# A nanobody against an iron-only hydrogenase system regulator

The nanobody covered a mostly helical surface of an iron-only hydrogenase system regulator from Bacillota. One stretch of that surface presented an arginine, a phenylalanine and a cysteine, and another offered alanines interspersed with lysines and glutamates. All structures and binding effects described here came from computational prediction, not from bench measurements.

Target sequence: MECNIMVVRIGERLGTSPKAQEVLSRFGCSIRARLGLHEAGDECSDEGVLILQLTGEKAEMKALEAALNKLESVKAKLVTLD

Starting nanobody: DVQLVESGGGLVQPGGSLRLSCAASESIAGIEHMAWYRQGPGEQRELVAVIDIDGLAHYADSVKGRFTISRDNAKNMVYLLMSNLRPEDTAVYYCNRLNGTPWGQGTQVTVSS

Co-folded model of the target and the binder:
């Protein structure tokens, strides 16, 4: 039973989150669940962590990873547990 | 809607090669991801290869090392070079943008001795 999770760090740069959402929309069929984590605190921050549960073909998951990593201030990593 | 016409399929023996072509009715230069899919008898359509606007390609594990996807934006063409073909590669092959609709009629590839 294969579990595919993508961990995505979205940085503070203005405009990064909308660009990341646009990329995610192109891959919506492969995203089974998403969980957004924001750091709560005494300052407003655009940075966050996104956890994606993925399904489908690995080639599409790798394409998503590459597309996210093209964005400035975004780091994505596919984690496979089998 | 972009119309997509697949061609280049045929009957080939195991170990053989084929080059599939996909002609698009409109420019593909602005399309971020183009892809090849296949559907075998009684199976669901599955992604085989995807290539992004910068030419970076990703492949299903079952075809990695044997298939090469490429795109020619000037000619509005997408290609799939298939080498070392196996009977399990028998399917109707379709091109599309990633997760796109509608589908063309596809091109049949049959690998049989």
């Amino acid at each position: 039973m294969e579990c595919n999770i993508m961990v995505v760090r979205i940085g503070e740069r203005l405009g990064t989150s909308p660009k990341a959402q646009e990329v995610l929309s192109r891959f919506g069929c492969s995203i089974r669940a998403r969980l957004g984590l924001h750091e709560a605190g005494d300052e407003c921050s655009d940075e966050g962590v996104l956890i994606l549960q993925l399904t489908g073909e690995k080639a599409e998951m790798k394409a998503l990873e590459a597309a996210l990593n093209k964005l400035e201030s975004v780091k994505a990593k596919l984690v496979t547990l089998d | 809607d972009v119309q997509l016409v697949e061609s280049g399929g045929g009957l080939v023996q195991p170990g053989g090669s084929l080059r599939l072509s996909c002609a698009a009715s409109e420019s593909i230069a602005g399309i971020e991801h183009m892809a090849w899919y296949r559907q075998g008898p009684g199976e669901q359509r599955e992604l085989v290869a995807v290539i992004d606007i910068d030419g970076l390609a990703h492949y299903a594990d079952s075809v990695k090392g044997r298939f090469t996807i490429s795109r020619d934006n000037a000619k509005n063409m997408v290609y799939l070079l298939m080498s070392n073909l196996r009977p399990e590669d028998t399917a109707v092959y379709y091109c599309n943008r990633l997760n796109g609709t509608p589908w063309g009629q596809g091109t049949q590839v049959t690998v049989s001795s």

Numbering runs sequentially along each chain and follows no antibody scheme. Each round edited the best design so far, called the baseline, and edited positions always belong to the binder.

## Round 1

With histidine 58 changed to tyrosine, predicted binding was far weaker than for the baseline. In CDR2, His58 had rested against the target's Ala59, Lys62 and Ala63. The variant could not be placed reliably, so the larger ring's role remained unclear.

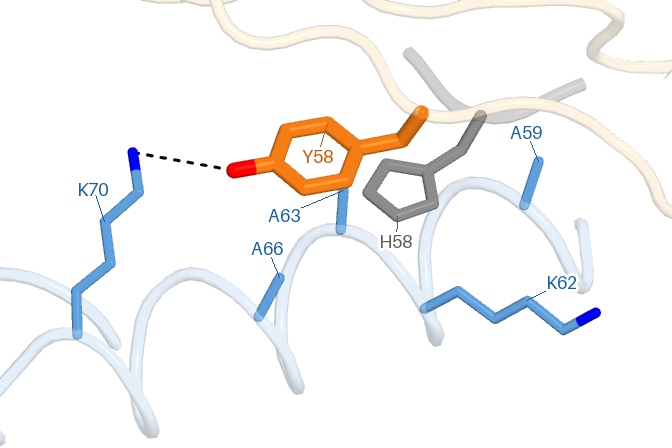
Histidine 58 to tyrosine near target Ala59, Lys62 and Ala63, with the old side chain gray, the new one orange and the target's residues blue. In every panel, a dashed line is a polar contact in that particular model; the text counts only contacts that most of the models share.

## Round 2

Tyrosine 59 to tryptophan, leucine 98 to phenylalanine and asparagine 99 to serine were together predicted to reduce affinity sharply. Tyr59, in CDR2, had only grazed target Ala59. In CDR3, Leu98 had lain against target Phe27 and Glu60, while Asn99 touched target Cys29 and hydrogen-bonded to Glu60 and the Arg26 backbone. No dependable pose emerged, and the edits could not be separated.

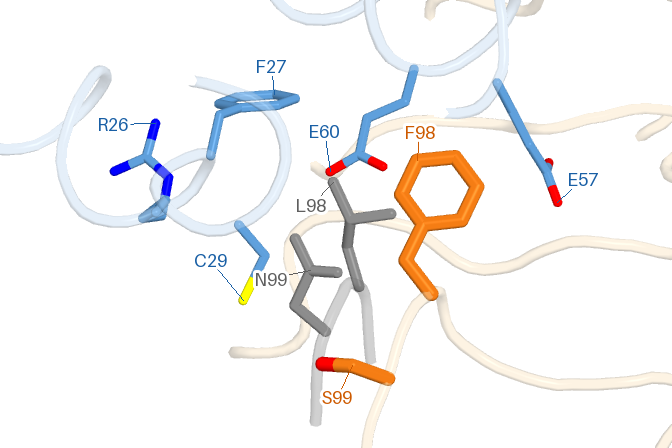
Leucine 98 to phenylalanine and asparagine 99 to serine, with target Arg26, Phe27, Cys29 and Glu60.

## Round 3

The binder carrying aspartate 52 to tryptophan was a much weaker predicted hit than the baseline. Asp52, in CDR2, had formed a salt bridge with target Lys70. The new placement was uncertain, but a bulky, neutral indole cannot replace that charge pairing, which plausibly explained the loss.

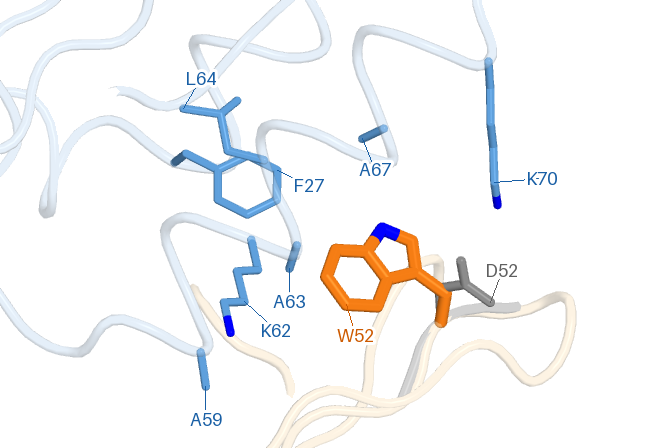
Aspartate 52 to tryptophan, overlaid on the earlier pose, with target Ala63, Ala67 and Lys70.

## Round 4

Relative to the baseline, tyrosine 59 to valine made the modelled interaction far weaker. The complex no longer settled convincingly, although Tyr59 had merely brushed target Ala59. So slight a contact did not explain the result.

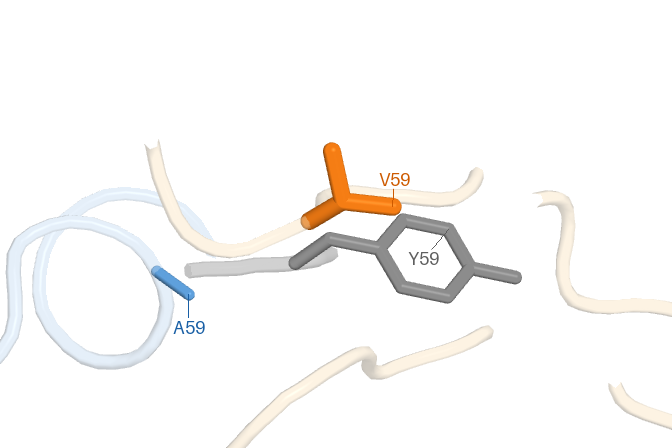
Tyrosine 59 to valine beside target Ala59.

## Round 5

Introduced together, tyrosine 59 to phenylalanine, leucine 98 to tyrosine and asparagine 99 to lysine produced a large loss in predicted binding. Lysine might have been expected to pair with target Glu60, but no credible pose appeared. The longer side chains at 98 and 99 may have fitted poorly around target Phe27 and Cys29, though no edit was isolated.

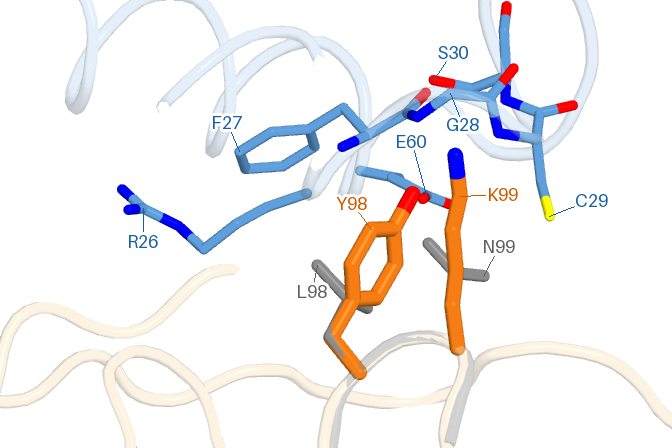
Leucine 98 to tyrosine and asparagine 99 to lysine, overlaid on the earlier pose, with target Arg26, Phe27, Cys29 and Glu60.

## Round 6

With histidine 33 to lysine, leucine 56 to valine and tyrosine 59 to arginine in place, computed binding fell far below the baseline. His33, in CDR1, had leaned on target Phe27, and Leu56, in CDR2, had skimmed target Ala66. The variant's position was unresolved. Added positive charge near target Arg26 was one possible cause.

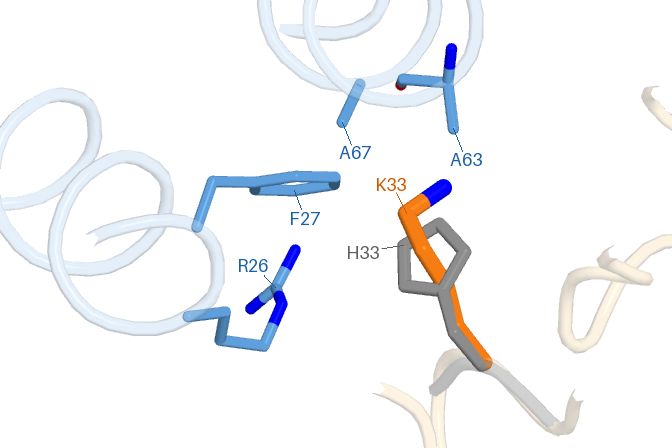
Histidine 33 to lysine, overlaid on the earlier pose, with target Arg26 and Phe27.

## Round 7

Asparagine 99 to serine, this time alone, was predicted to reduce affinity greatly. No trustworthy pose remained. Serine can hydrogen-bond, but it was probably too short to reach target Glu60 and cover Cys29 as asparagine had. This edit could by itself have accounted for round 2.

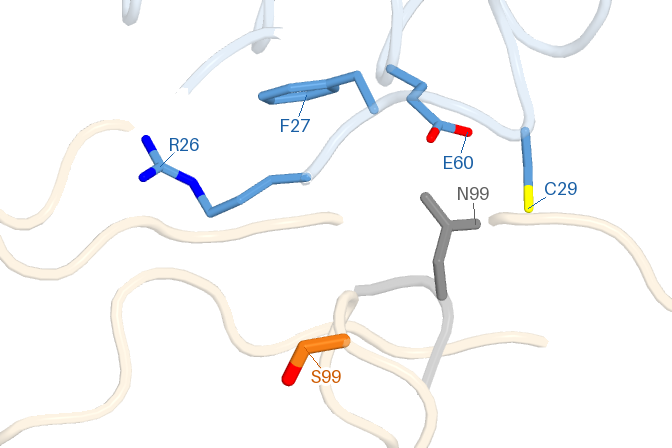
Asparagine 99 to serine, overlaid on the earlier pose, with target Arg26, Cys29 and Glu60.

## Round 8

The binder with valine 50 to isoleucine, tyrosine 59 to aspartate and asparagine 99 to histidine was a stronger predicted hit and became the baseline. In CDR2, Ile50 sat against target Ala59 and Ala63, which valine had scarcely reached. Asp59 stayed marginal. His99 kept the contact with target Cys29 and the hydrogen bond to Glu60, but lost the bond to the Arg26 backbone. The binder's framework Leu47 also drew away from target Ala59 and Glu60.

Isoleucine's extra carbon may have filled space over the small alanines, but the gain belonged to the edits as a set.

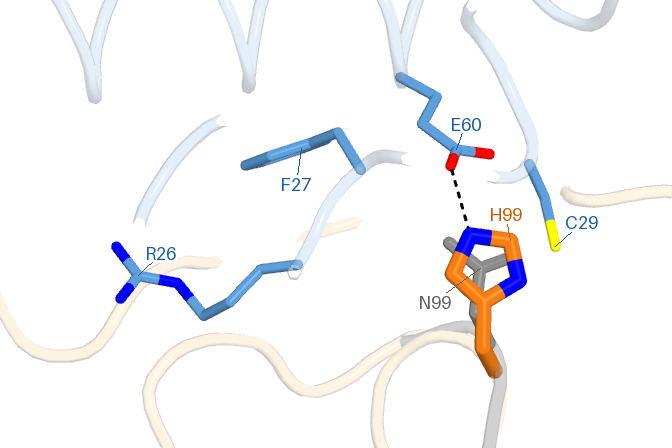
Asparagine 99 to histidine, with target Arg26, Cys29 and Glu60.

## Round 9

Relative to the new baseline, aspartate 52 to tyrosine made the predicted interaction much weaker. As with tryptophan, a neutral ring replaced the partner of target Lys70, and no firm pose was found. The position appeared to need its charge, its small size or both.

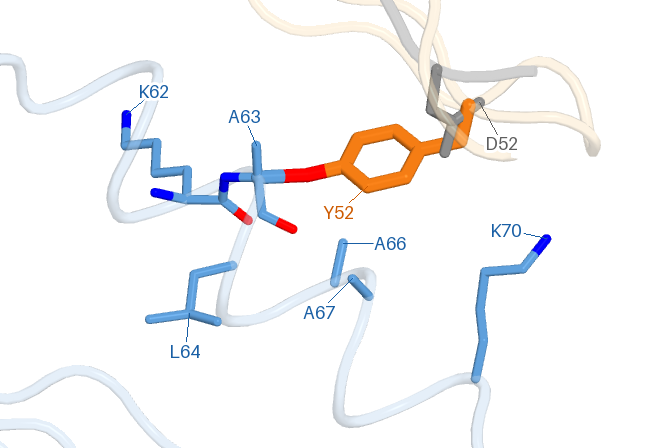
Aspartate 52 to tyrosine, with target Ala63, Ala66, Ala67 and Lys70.

## Round 10

Introduced into the baseline, aspartate 59 to proline produced a gain in predicted binding and was kept. Proline, like aspartate, hardly met target Ala59, so the contact changes lay elsewhere. Binder Ile50 shifted from target Ala59 to Glu60, which His99 also came to rest against and Leu98 left. Binder Glu46 moved away from the like-charged target Glu57, while binder Lys64 approached target Lys62.

Proline restricts the backbone and may have adjusted how CDR2 sat, but these mixed changes did not establish a cause.

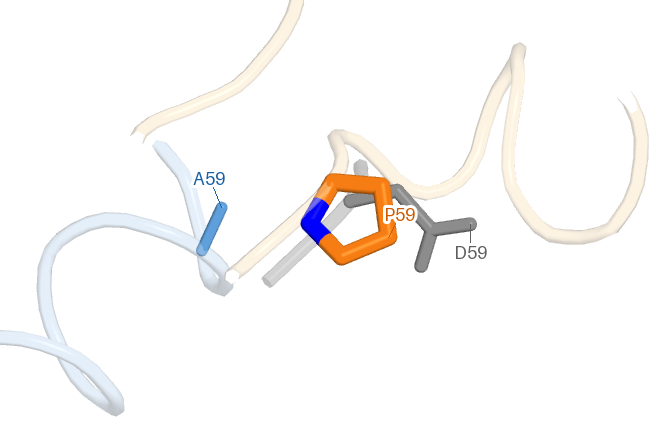
Aspartate 59 to proline beside target Ala59.

## Round 11

With isoleucine 50 to glycine, leucine 98 to threonine and histidine 99 to tyrosine, modelled binding was far weaker than for the baseline. The variant had no well-defined placement. Glycine removed the side chain covering target Glu60 and Ala63, threonine offered Phe27 less nonpolar surface, and tyrosine enlarged the group facing Glu60. Any of these could have contributed.

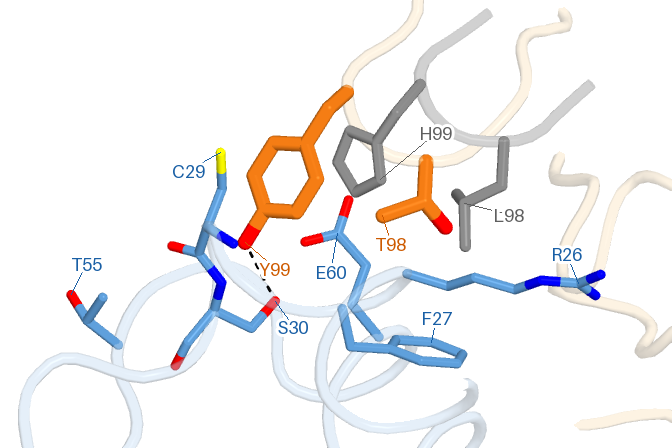
Histidine 99 to tyrosine and leucine 98 to threonine, with target Phe27, Cys29 and Glu60.

## Round 12

Histidine 99 back to asparagine was predicted to preserve affinity, and the baseline retained histidine. Asparagine regained the hydrogen bond to the target's Arg26 backbone, and binder Leu98 again met target Glu60. Both residues at 99 touched target Cys29 and hydrogen-bonded to Glu60, suggesting that these shared contacts mattered most. It also hinted that histidine had not driven the gain in round 8.

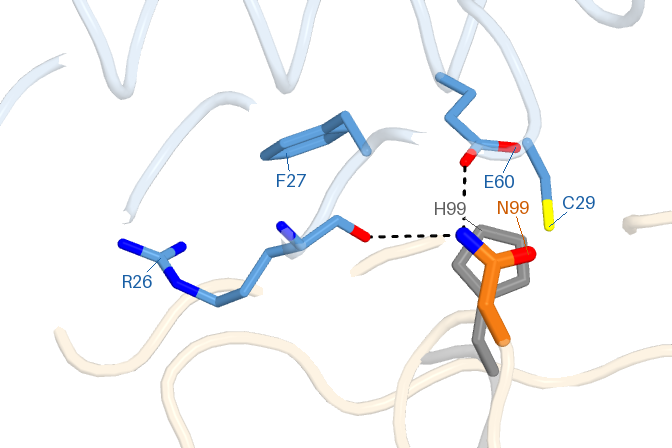
Histidine 99 to asparagine, with target Arg26, Cys29 and Glu60.

## Round 13

The binder with glutamate 32 to tyrosine, isoleucine 50 to asparagine and leucine 98 to isoleucine was a far weaker predicted hit. The edits removed a CDR1 acid lying against target Arg26, put a polar amide over Ala63 and changed the branching beside Phe27. Without a reliable pose, their effects could not be untangled.

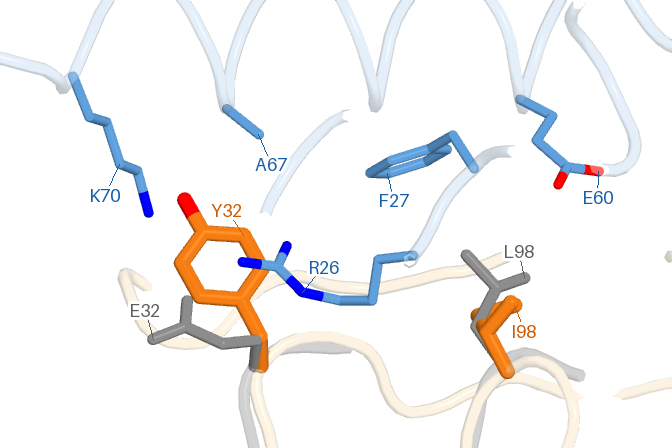
Glutamate 32 to tyrosine and leucine 98 to isoleucine, overlaid on the earlier pose, with target Arg26, Phe27 and Glu60.

## Round 14

Relative to the baseline, histidine 33 to glutamate made the predicted interaction stronger, and it was carried forward. By this stage His33 had been hydrogen-bonding to target Arg26 as well as leaning on Phe27. Glutamate formed a salt bridge with Arg26 and kept the Phe27 contact. The charge pairing probably supplied the gain, consistent with the poor showing of the Lys33 combination in round 6.

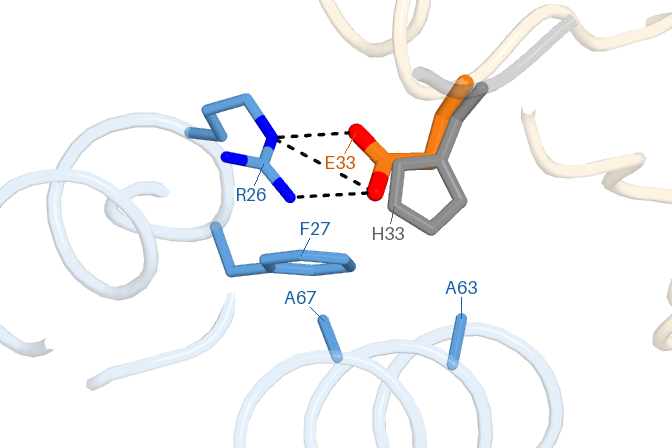
Histidine 33 to glutamate, with target Arg26 and Phe27.

## Round 15

Introduced into the baseline, leucine 56 to glutamate produced no net change in computed binding and was not kept. Both side chains only skimmed target Ala66. The added acid found no charged partner, which may explain why it brought nothing.

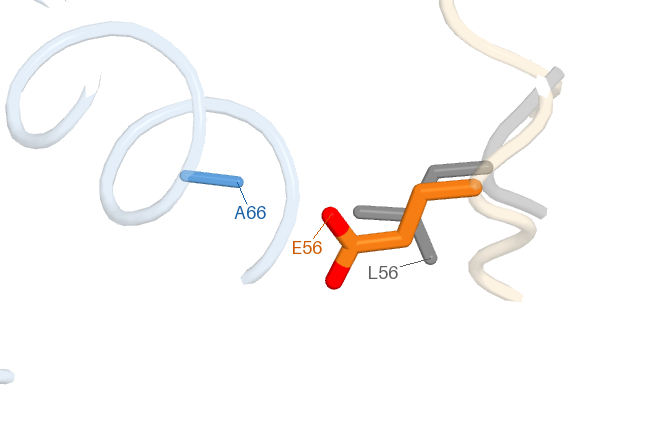
Leucine 56 to glutamate beside target Ala66.

## Round 16

With glycine 30 to aspartate, isoleucine 53 to threonine and histidine 99 to asparagine, predicted binding was about the same, and the baseline stood. Position 30, in CDR1, made no lasting contact either way, and position 53, in CDR2, stayed at the fringe of target Lys70. Asn99 again bonded to the target's Arg26 backbone, and binder Glu32 gained a salt bridge with Lys70. These extra polar contacts brought no net benefit.

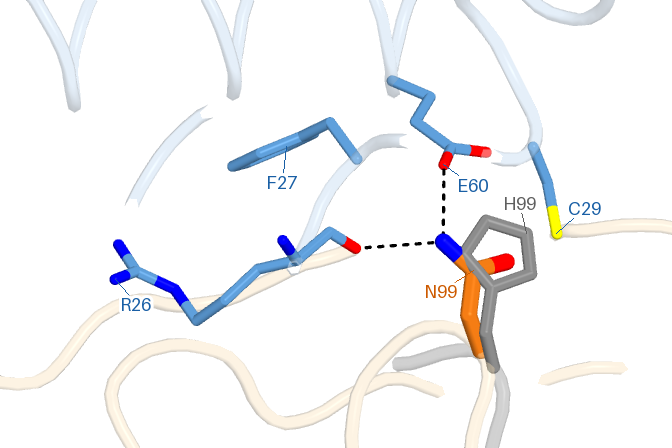
Histidine 99 to asparagine, with target Arg26, Phe27, Cys29 and Glu60.

## Round 17

Glutamate 32 to aspartate, aspartate 54 to histidine and histidine 58 to tyrosine were together predicted to reduce affinity, leaving the baseline unchanged. Asp32 formed a salt bridge with target Arg26 but came close to the like-charged target Glu22. In CDR2, His54 merely rested on target Lys70, where aspartate had made a salt bridge. Tyr58 kept histidine's contacts and added target Ala66, so the ring could be accommodated here, despite round 1. The lost bridge and the new repulsion may have outweighed the additions, though neither was tested alone.

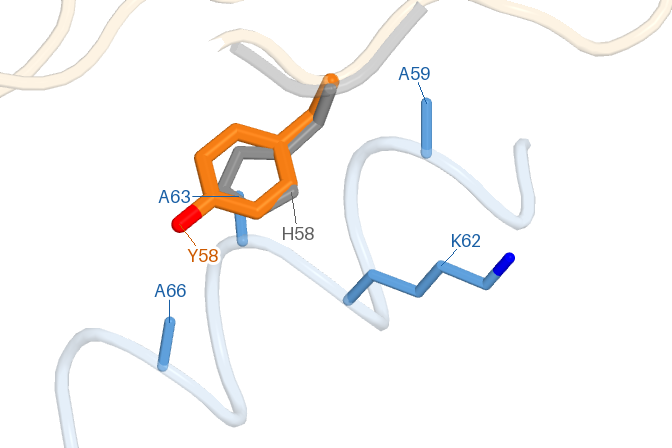
Histidine 58 to tyrosine, with target Ala59, Lys62, Ala63 and Ala66.

## The final design

The best design came from round 14 and differed from the start by histidine 33 to glutamate, valine 50 to isoleucine, tyrosine 59 to proline and asparagine 99 to histidine. Its predicted binding was far better than the starting nanobody's, with moderate confidence in the modelled interface.

Final nanobody: DVQLVESGGGLVQPGGSLRLSCAASESIAGIEEMAWYRQGPGEQRELVAIIDIDGLAHPADSVKGRFTISRDNAKNMVYLLMSNLRPEDTAVYYCNRLHGTPWGQGTQVTVSS

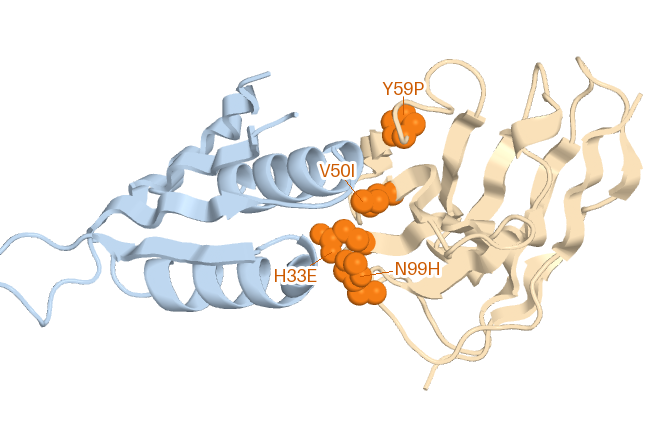
The final complex, with the target pale blue, the binder pale orange and side chains that differ from the start as orange spheres.

## What this target wants from a binder

The predictions favored acids placed directly against the target's basic residues: binder Glu33 at Arg26, and binder Asp52 and Asp54 at Lys70. Position 99 suited histidine or asparagine, each able to touch target Cys29 and hydrogen-bond to Glu60. The best design also laid Ile50 and His58 on the alanine-rich helix and Leu98 against target Phe27, although Ile50 and Leu98 were only ever varied alongside other edits. Proline was preferred to aspartate at binder position 59, apparently for indirect reasons.

The predictions argued against aromatic rings at binder position 52, serine at 99, valine at 59 and, in the starting design at least, tyrosine at 58. Combinations that took away the side chain at 50, made it polar or put lysine at 33 also fared badly. Extra acid at the margins, at 30 or 56, brought no predicted gain, so negative charge seemed most useful where it met a partner.